# A helical minibinder against a DUF4255 domain-containing protein

The binder covered a mixed surface on its target, a DUF4255 domain-containing protein from Pseudomonadota. A largely hydrophobic strand ran through the site, offering both side chains and backbone groups, with loops and helices around it. The binder was a chain of 64 residues with three helices.

Target sequence: MIDTALAFTRQVLEQYLVLHAQQEAGIAVLNGVVDFSGNMPPKNQNKIVITLVNLEYETNKQYYGGMQADGTQLSRINPSVFFNLDILISACFDSYSEALKLLTASISFFQNNVHFTRENSPTLPAGISALKFEIENSPSLKTHNLWTAMGAKYLPSIIYKIRHVAVQGEQIKSTAPMVANTTGHVQP

Starting binder sequence: SDDFDEEVIAMLFRLGRSGDFNPAAIAILLRLLESDDEDIKGQVASVVRIWAAEDEESRRRSRS

This is the structural model for those sequences.
């Protein structure tokens, strides 16, 4: 789920950069910003690098989950297990002007493609019903702490939050039926 | 390799015992380390490195 969401993100960003920023396949990579020694991995050279930097358990089931009544049946909707991913999009290029150009193109992609659904993106991985991308506004201190924690030299970058929406489970039907033929929502 | 995986796993267990991180998130990160995909393992390591730095700062202040 998380692995396939990251792979999908790399793929759709790369496709955009190939088609609209005149890049070659392989321009976007999933990798850490540094290797064990604190050096730039060779794989990252002249690439847009996508790095997972946070994982949050999403508890927004209070919007959509819980118990529901549907006509004559009481159903329990299985709470979907949702995770939010913070991804760092880094422009790791020898040329600073190229880094800014490719980072700007990547930002343009996400601003035009904030919501992927099964309907508009048939290539969404199995088990993912939708993905939503939100720009993460990062204060200077938070950005500094992030790069320090990675042990990395700063790169032109931006953070997005991916709302990883698990496939909504089918309702779990109770064996306890509701009162039949309830119309107009009962008298007291 | 083995040294990398063992170091990341040890960090995840420490973070899980700290109580500051969601157990489901820790469990998912541990499962992702079982992947044969080195790109995915690198992503887990990035999160763990960041969380370990945050946890160390929190523990240092708690012990002061």
């Amino acid at each position: 789920m998380i692995d396939t969401a990251l792979a999908f993100t790399r793929q759709v960003l790369e496709q955009y950069l190939v088609l609209h920023a005149q890049q070659e396949a392989g321009i976007a990579v999933l990798n850490g910003v540094v290797d064990f020694s604190g050096n730039m991995p060779p794989k990252n050279q002249n690439k847009i690098v996508i790095t997972l930097v946070n994982l949050e358990y999403e508890t927004n089931k209070q919007y959509y989950g819980g118990m529901q009544a549907d006509g004559t049946q009481l159903s329990r909707i299985n709470p979907s297990v949702f995770f939010n991913l913070d991804i760092l999009i880094s422009a790791c290029f020898d040329s600073y002007s190229e880094a800014l150009k490719l980072l700007t193109a990547s930002i343009s992609f996400f601003q035009n493609n904030v919501h992927f659904t099964r309907e508009n993106s048939p290539t969404l991985p199995a088990g993912i019903s939708a993905l939503k991308f939100e720009i993460e506004n990062s204060p200077s201190l938070k950005t500094h702490n992030l790069w320090t924690a990675m042990g990395a030299k700063y790169l032109p970058s931006i953070i997005y939050k991916i709302r990883h929406v698990a496939v909504q489970g089918e309702q779990i039907k109770s064996t306890a039926p509701m009162v039949a033929n309830t119309t107009g929502h009962v008298q007291p | 390799s083995d040294d990398f995986d063992e170091e990341v796993i040890a960090m995840l267990f420490r973070l899980g015992r700290s109580g500051d991180f969601n157990p489901a998130a820790i469990a998912i990160l541990l499962r992702l380390l079982e992947s044969d995909d080195e790109d995915i393992k690198g992503q887990v390591a990035s999160v763990v490195r960041i969380w370990a730095a945050e946890d160390e700062e929190s523990r240092r202040r708690s012990r002061s």

All structures and binding outcomes described here were computed, with no affinity measurements behind them. Each variant was made from the parent sequence, meaning the best design up to that point.

## E7R/G42A

Binder Glu7, in helix 1, only grazed target Phe36, and Gly42, in helix 3, had no lasting contact. With E7R/G42A in place, the binder was predicted to outperform the parent sequence by a wide margin, and both changes were carried forward.

Arg7 lay against target Phe36, Ala42 brushed target Asn31 and Gly32, and binder Arg49 gained a hydrogen bond to the Phe36 backbone. Arginine can cover an aromatic ring, and alanine favors a helix more than glycine does, so either change may have helped.

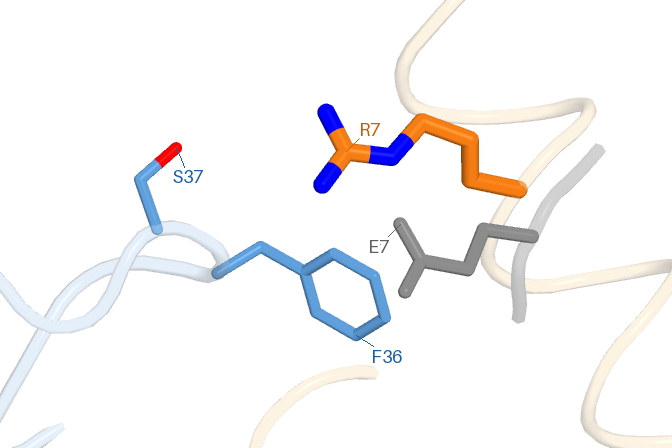
E7R beside target Phe36 and Ser37, with the old side chain gray, the new one orange and target residues blue. Throughout, dashed lines are the polar contacts of just the one model drawn; the description keeps to bonds found in a majority of the models.

## A42T/Q43V

Binder Ala42 skimmed target Asn31 and Gly32, while Gln43 contacted target Leu6, Thr51 and Leu52 and hydrogen-bonded to the backbone of Asn31, Ile50 and Leu52. On evaluation, A42T/Q43V was predicted to bind far more weakly than the parent sequence.

Thr42 kept the light contacts. Val43 touched target Leu30, Asn31 and Leu52, and binder Arg49 left target Val34. Valine's inability to form side-chain hydrogen bonds was a likely cause, although both new residues are also beta-branched and less suited to a helix.

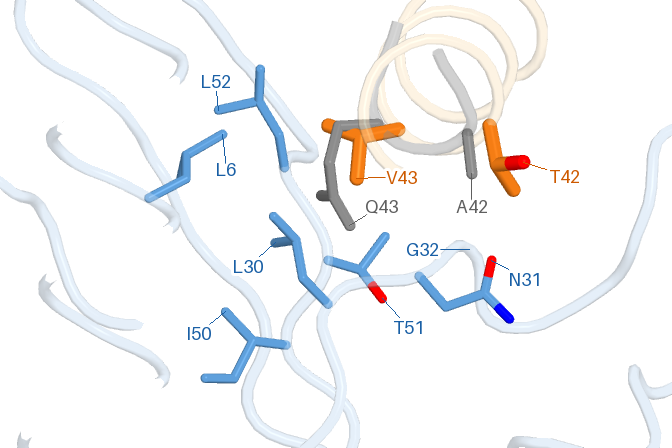
A42T/Q43V near target Asn31, Gly32, Ile50, Thr51 and Leu52.

## F4R/I40V

Binder Phe4, in helix 1, rested on target Phe36, and Ile40, in helix 3, on target Asp3. The binder bearing F4R/I40V was modelled to engage the target about as tightly as the parent sequence, which was retained.

Both new residues kept those partners, suggesting some tolerance at these positions. Binder Gln43 lost its hydrogen bond to target Asn31, and Arg49 its packing against target Met150, without evident net cost.

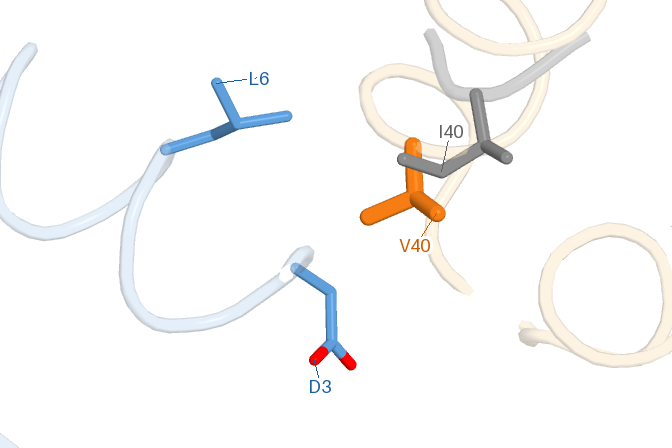
I40V beside target Asp3 and Leu6.

## N22L/A53M

Binder Asn22, in the loop before helix 2, touched target Tyr57, and Ala53, in helix 3, touched target Ala149. With N22L/A53M in place, the binder fell far short of the parent sequence in the prediction.

Both contacts persisted, although binder Arg49 lost its hydrogen bond to target Phe36. The contacts explained little. Leucine may have suited the loop poorly, or methionine may have been too bulky.

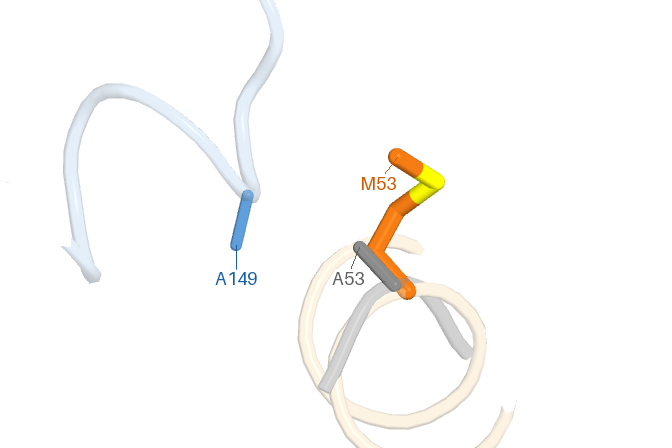
A53M beside target Ala149.

## A45I/R49Y

In binder helix 3, Ala45 grazed target Phe36, while Arg49 lay against target Val34 and Met150 and hydrogen-bonded to the backbone of Phe36 and Met150. Evaluation of A45I/R49Y gave much weaker predicted binding than for the parent sequence.

Ile45 still only grazed Phe36, Tyr49 merely brushed target Ala149, and binder Arg7 came away from Phe36. These bulky, less flexible side chains may have loosened the hold on that target loop.

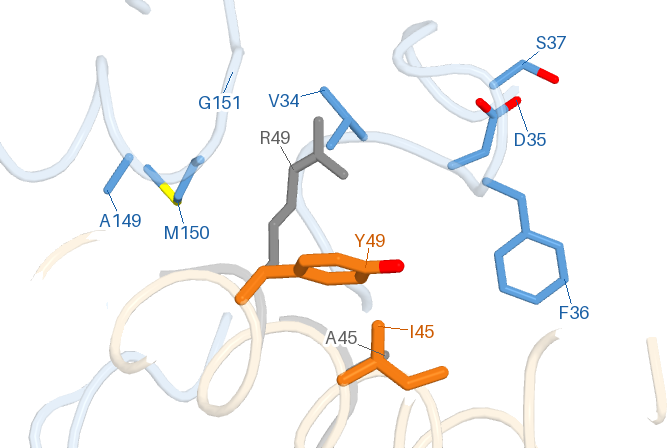
A45I/R49Y near target Val34, Phe36, Ala149 and Met150.

## A24R/Q43N

Binder Ala24, in helix 2, touched target Tyr57, while Gln43 bonded to the backbone of target Asn31, Ile50 and Leu52. The binder bearing A24R/Q43N was expected to hold the target about as tightly as the parent sequence, and neither change was kept.

Arg24 added a hydrogen bond to Tyr57, and Asn43 kept packing and backbone bonding only with Leu52. The shorter amide apparently preserved part of glutamine's role, perhaps with compensation from Arg24.

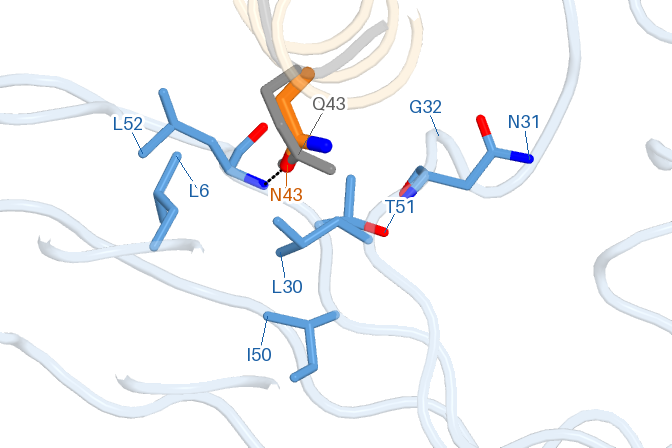
Q43N near target Asn31, Ile50, Thr51 and Leu52.

## N22R/S46M

Binder Asn22 rested on target Tyr57, and Ser46, in helix 3, hydrogen-bonded to the backbone of target Leu52. With N22R/S46M in place, the binder was predicted to perform far worse than the parent sequence.

No reliable placement on the target emerged. Methionine would forfeit serine's hydroxyl and might crowd the strand, but replacing Asn22, which had also accompanied an earlier large decline, could have contributed.

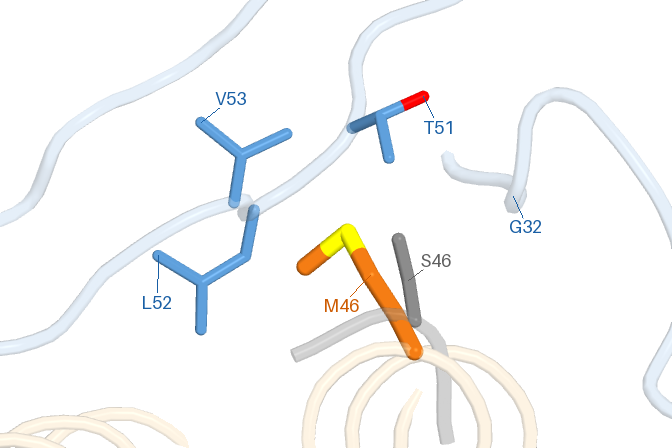
S46M laid onto the parent pose, near target Gly32, Thr51, Leu52 and Val53.

## D3E/R49M

Binder Asp3, in helix 1, had no lasting contact, whereas Arg49 touched target Val34 and Met150 and bonded to the backbone of Phe36 and Met150. When evaluated, D3E/R49M was predicted to bind more strongly than the parent sequence, and both changes were carried forward.

Glu3 likewise found no partner, while Met49 settled against target Phe36. A flexible nonpolar chain may suit this ring, and it costs less to remove from water than arginine does. The contacts pointed to Met49, although its effect was not separated from that of Glu3.

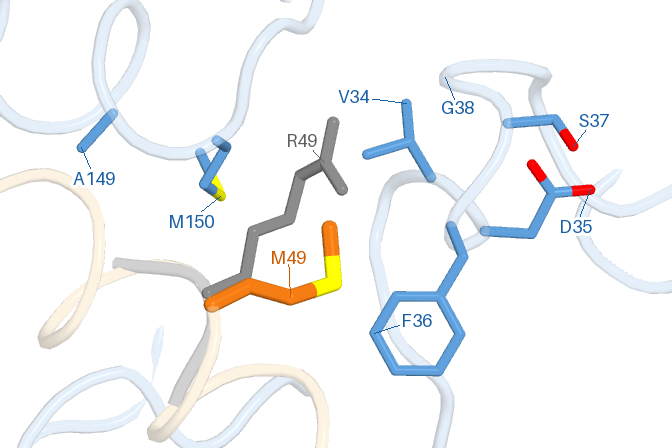
R49M near target Val34, Phe36, Ala149 and Met150.

## F4M/A24I

In the new parent sequence, binder Phe4 lay against target Phe36, and Ala24 skimmed target Phe83. The binder bearing F4M/A24I was predicted to engage the target far less tightly than this parent.

Its position on the target was too uncertain to assign contacts. Loss of aromatic pairing was one possibility, although arginine had been tolerated at position 4. A branched residue at position 24 was another.

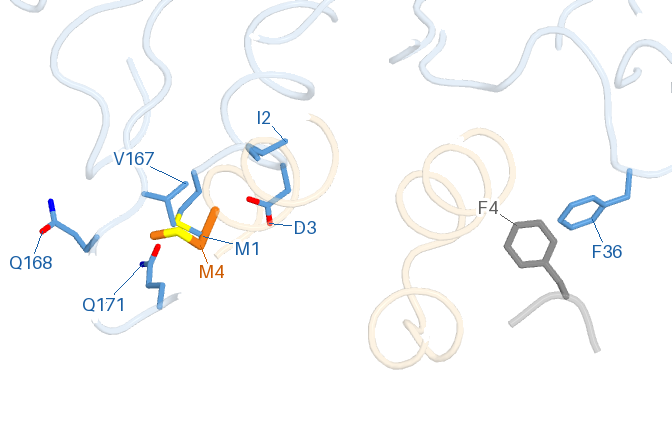
F4M laid onto the parent pose, with target residues including Ile2, Asp3, Phe36 and Val167.

## F4M/V8S

Binder Phe4 and Val8, a turn apart in helix 1, both contacted target Phe36. With F4M/V8S in place, the modelled binder greatly underperformed the parent sequence.

Again there was no dependable pose. Serine would thin the hydrophobic cluster around Phe36. The recurrence of F4M cast suspicion on methionine, but that change was never tested alone.

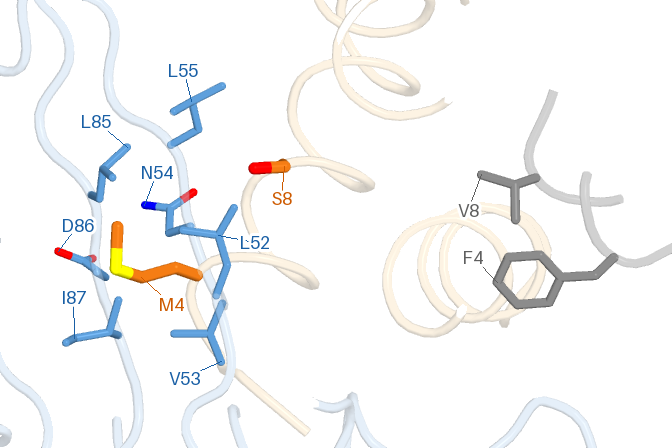
F4M/V8S laid onto the parent pose, with target Leu52 to Leu55 and Leu85 to Ile87.

## A24I/Q43N

Binder Ala24 lightly touched target Phe83, and Gln43 contacted target Leu6, Leu30, Thr51 and Leu52 in addition to making its backbone hydrogen bonds. Evaluation of A24I/Q43N predicted weaker binding than for the parent sequence.

Ile24 pressed more fully against Phe83, while Asn43 held only Leu52. Because Q43N had been tolerated alongside Arg24, isoleucine may have been the liability despite its added contact.

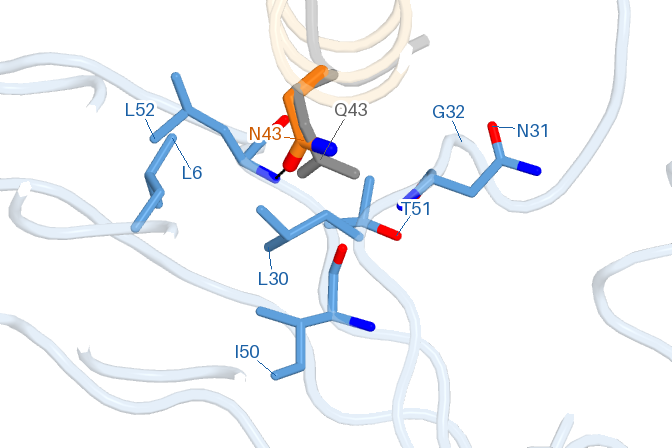
Q43N near target Leu6, Leu30, Thr51 and Leu52.

## I28A/Q43N

Binder Ile28, in helix 2, lay against target Phe83 and Val167, while Gln43 bonded to the target strand and Asn31. The binder bearing I28A/Q43N was computed to engage the target about as tightly as the parent sequence, which stayed in place.

Ala28 retained only Phe83 and Asn43 only target Leu52, but binder Ile40 gained contact with target Leu6. This repacking may have offset the smaller side chains.

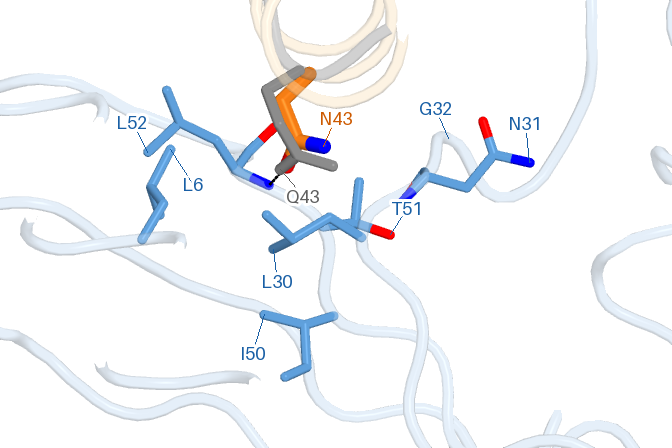
Q43N with target Leu6, Asn31, Ile50 and Leu52.

## F21Q/Q43N

Binder Phe21, in the loop before helix 2, had no persistent target contact, unlike Gln43 against the strand. With F21Q/Q43N in place, the binder was expected to underperform the parent sequence.

Gln21 gained no partner, and Asn43 again held only target Leu52. These contacts did not explain the difference from the preceding variant. Phe21 may have supported the binder's own fold.

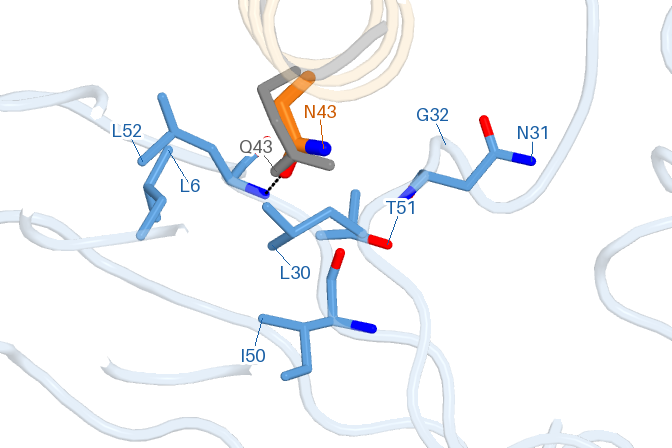
Q43N beside target Leu30, Asn31, Thr51 and Leu52.

## S46N/I50S

In binder helix 3, Ser46 brushed target Gly32, Thr51 and Leu52, and Ile50 sat among target Val53, Leu146 and Met150. Once evaluated, S46N/I50S showed far weaker predicted binding than the parent sequence.

The binder could not be placed with confidence. Serine would probably leave the hydrophobic patch poorly covered, and asparagine might be too large so near the strand.

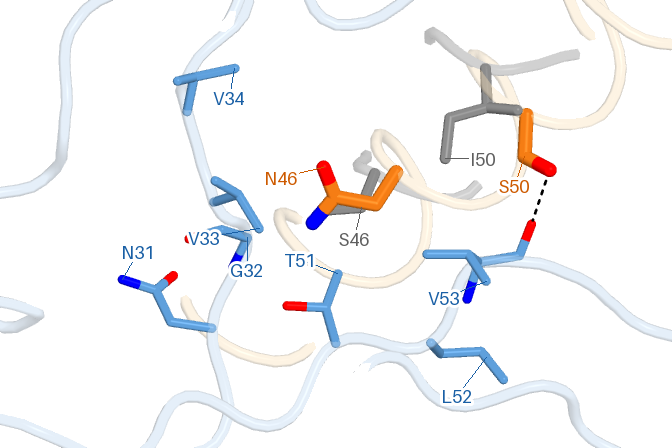
S46N/I50S with target Asn31 to Val34 and Thr51 to Val53.

## I28W/L29M

In binder helix 2, Ile28 contacted target Phe83 and Val167, and Leu29 contacted target Leu55. The binder bearing I28W/L29M was modelled to hold the target much less tightly than the parent sequence.

Trp28 and Met29 kept the same partners, so the contacts gave no explanation. Since alanine had been tolerated at position 28, excess bulk was plausible, though methionine may also have fitted less well than leucine.

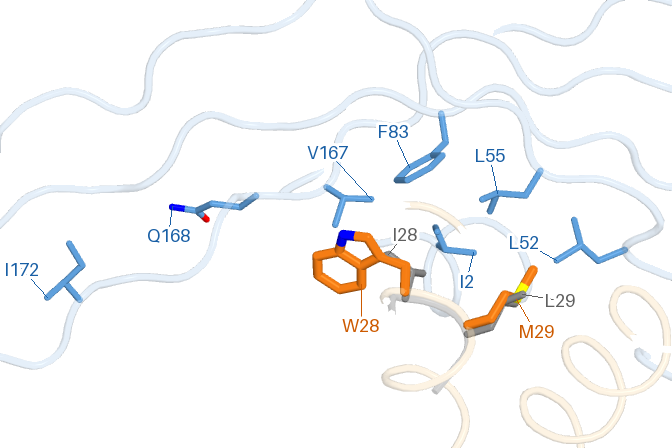
I28W/L29M near target Leu55, Phe83 and Val167.

## A24V/V47L

Binder Ala24 grazed target Phe83, and Val47, in helix 3, rested on target Leu52 and Val53. With A24V/V47L in place, the binder trailed the parent sequence in the prediction.

Val24 still only grazed Phe83, while Leu47 kept valine's partners and also reached target Asn54. The longer side chain may have strained the fit, or valine, branched like isoleucine, may have suited position 24 poorly.

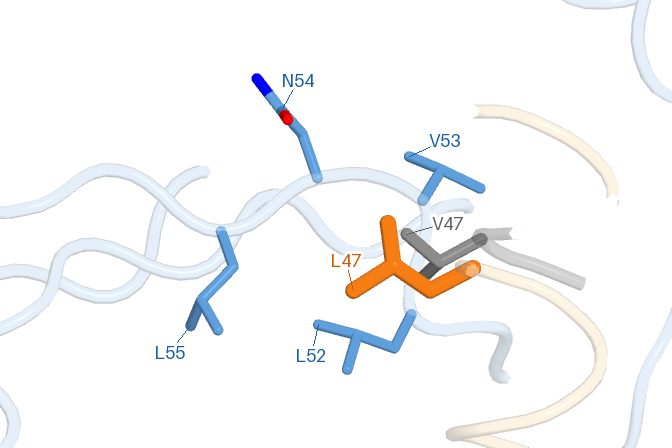
V47L along target Leu52, Val53, Asn54 and Leu55.

## L32V/A42V

Binder Leu32, in helix 2, lay against target Ile2 and Asp3, and Ala42 skimmed target Asn31 and Gly32. On evaluation, L32V/A42V was predicted to bind far more weakly than the parent sequence.

Val32 no longer held the target, Val42 kept only the light contacts, and binder Asp39 lost its packing against target Leu30. Valine was probably too short at position 32, and its branching at position 42 may have shifted helix 3.

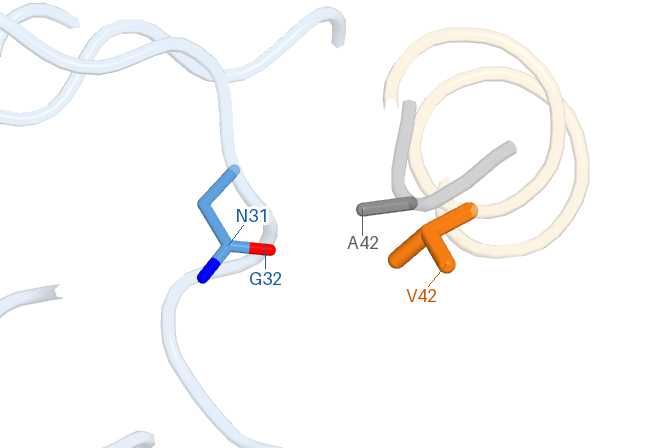
A42V beside target Asn31 and Gly32.

## E7R/G42A/D3E/R49M

The best design overall carried E7R/G42A/D3E/R49M. It was predicted to bind far better than the starting sequence, and its interface was modelled with confidence.

Final binder sequence: SDEFDERVIAMLFRLGRSGDFNPAAIAILLRLLESDDEDIKAQVASVVMIWAAEDEESRRRSRS

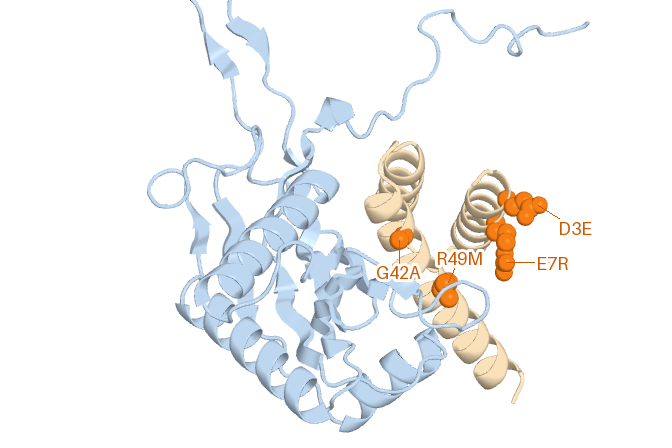
The final complex, with the target pale blue, the binder pale orange and side chains differing from the start as orange spheres.

Because changes came in pairs, preferences at single positions remained inferences. The predictions favored helix 3 lying close along the target strand, with an amide at binder position 43 to bond to the backbone. Glutamine reached furthest, and asparagine sometimes sufficed. They also favored small residues at binder positions 42, 46 and 53, valine at 47, and hydrophobic Ile50 against target Val53, Leu146 and Met150.

Around target Phe36, the favored arrangement was a largely nonpolar cluster of binder Phe4, Arg7, Val8, Met11 and Met49. In helix 2, Leu29 covered target Leu55, and Leu32 was long enough to reach target Ile2 and Asp3. Binder Asp39 formed a salt bridge with target Lys43, and Trp51 a hydrogen bond with target Asn54, though neither was varied.

The predictions disfavored variants with beta-branched residues at binder positions 24, 42, 43 or 45, large aromatics at 28 or 49, methionine at 4, serine at 8 or 50, or replacements for loop residues Phe21 and Asn22.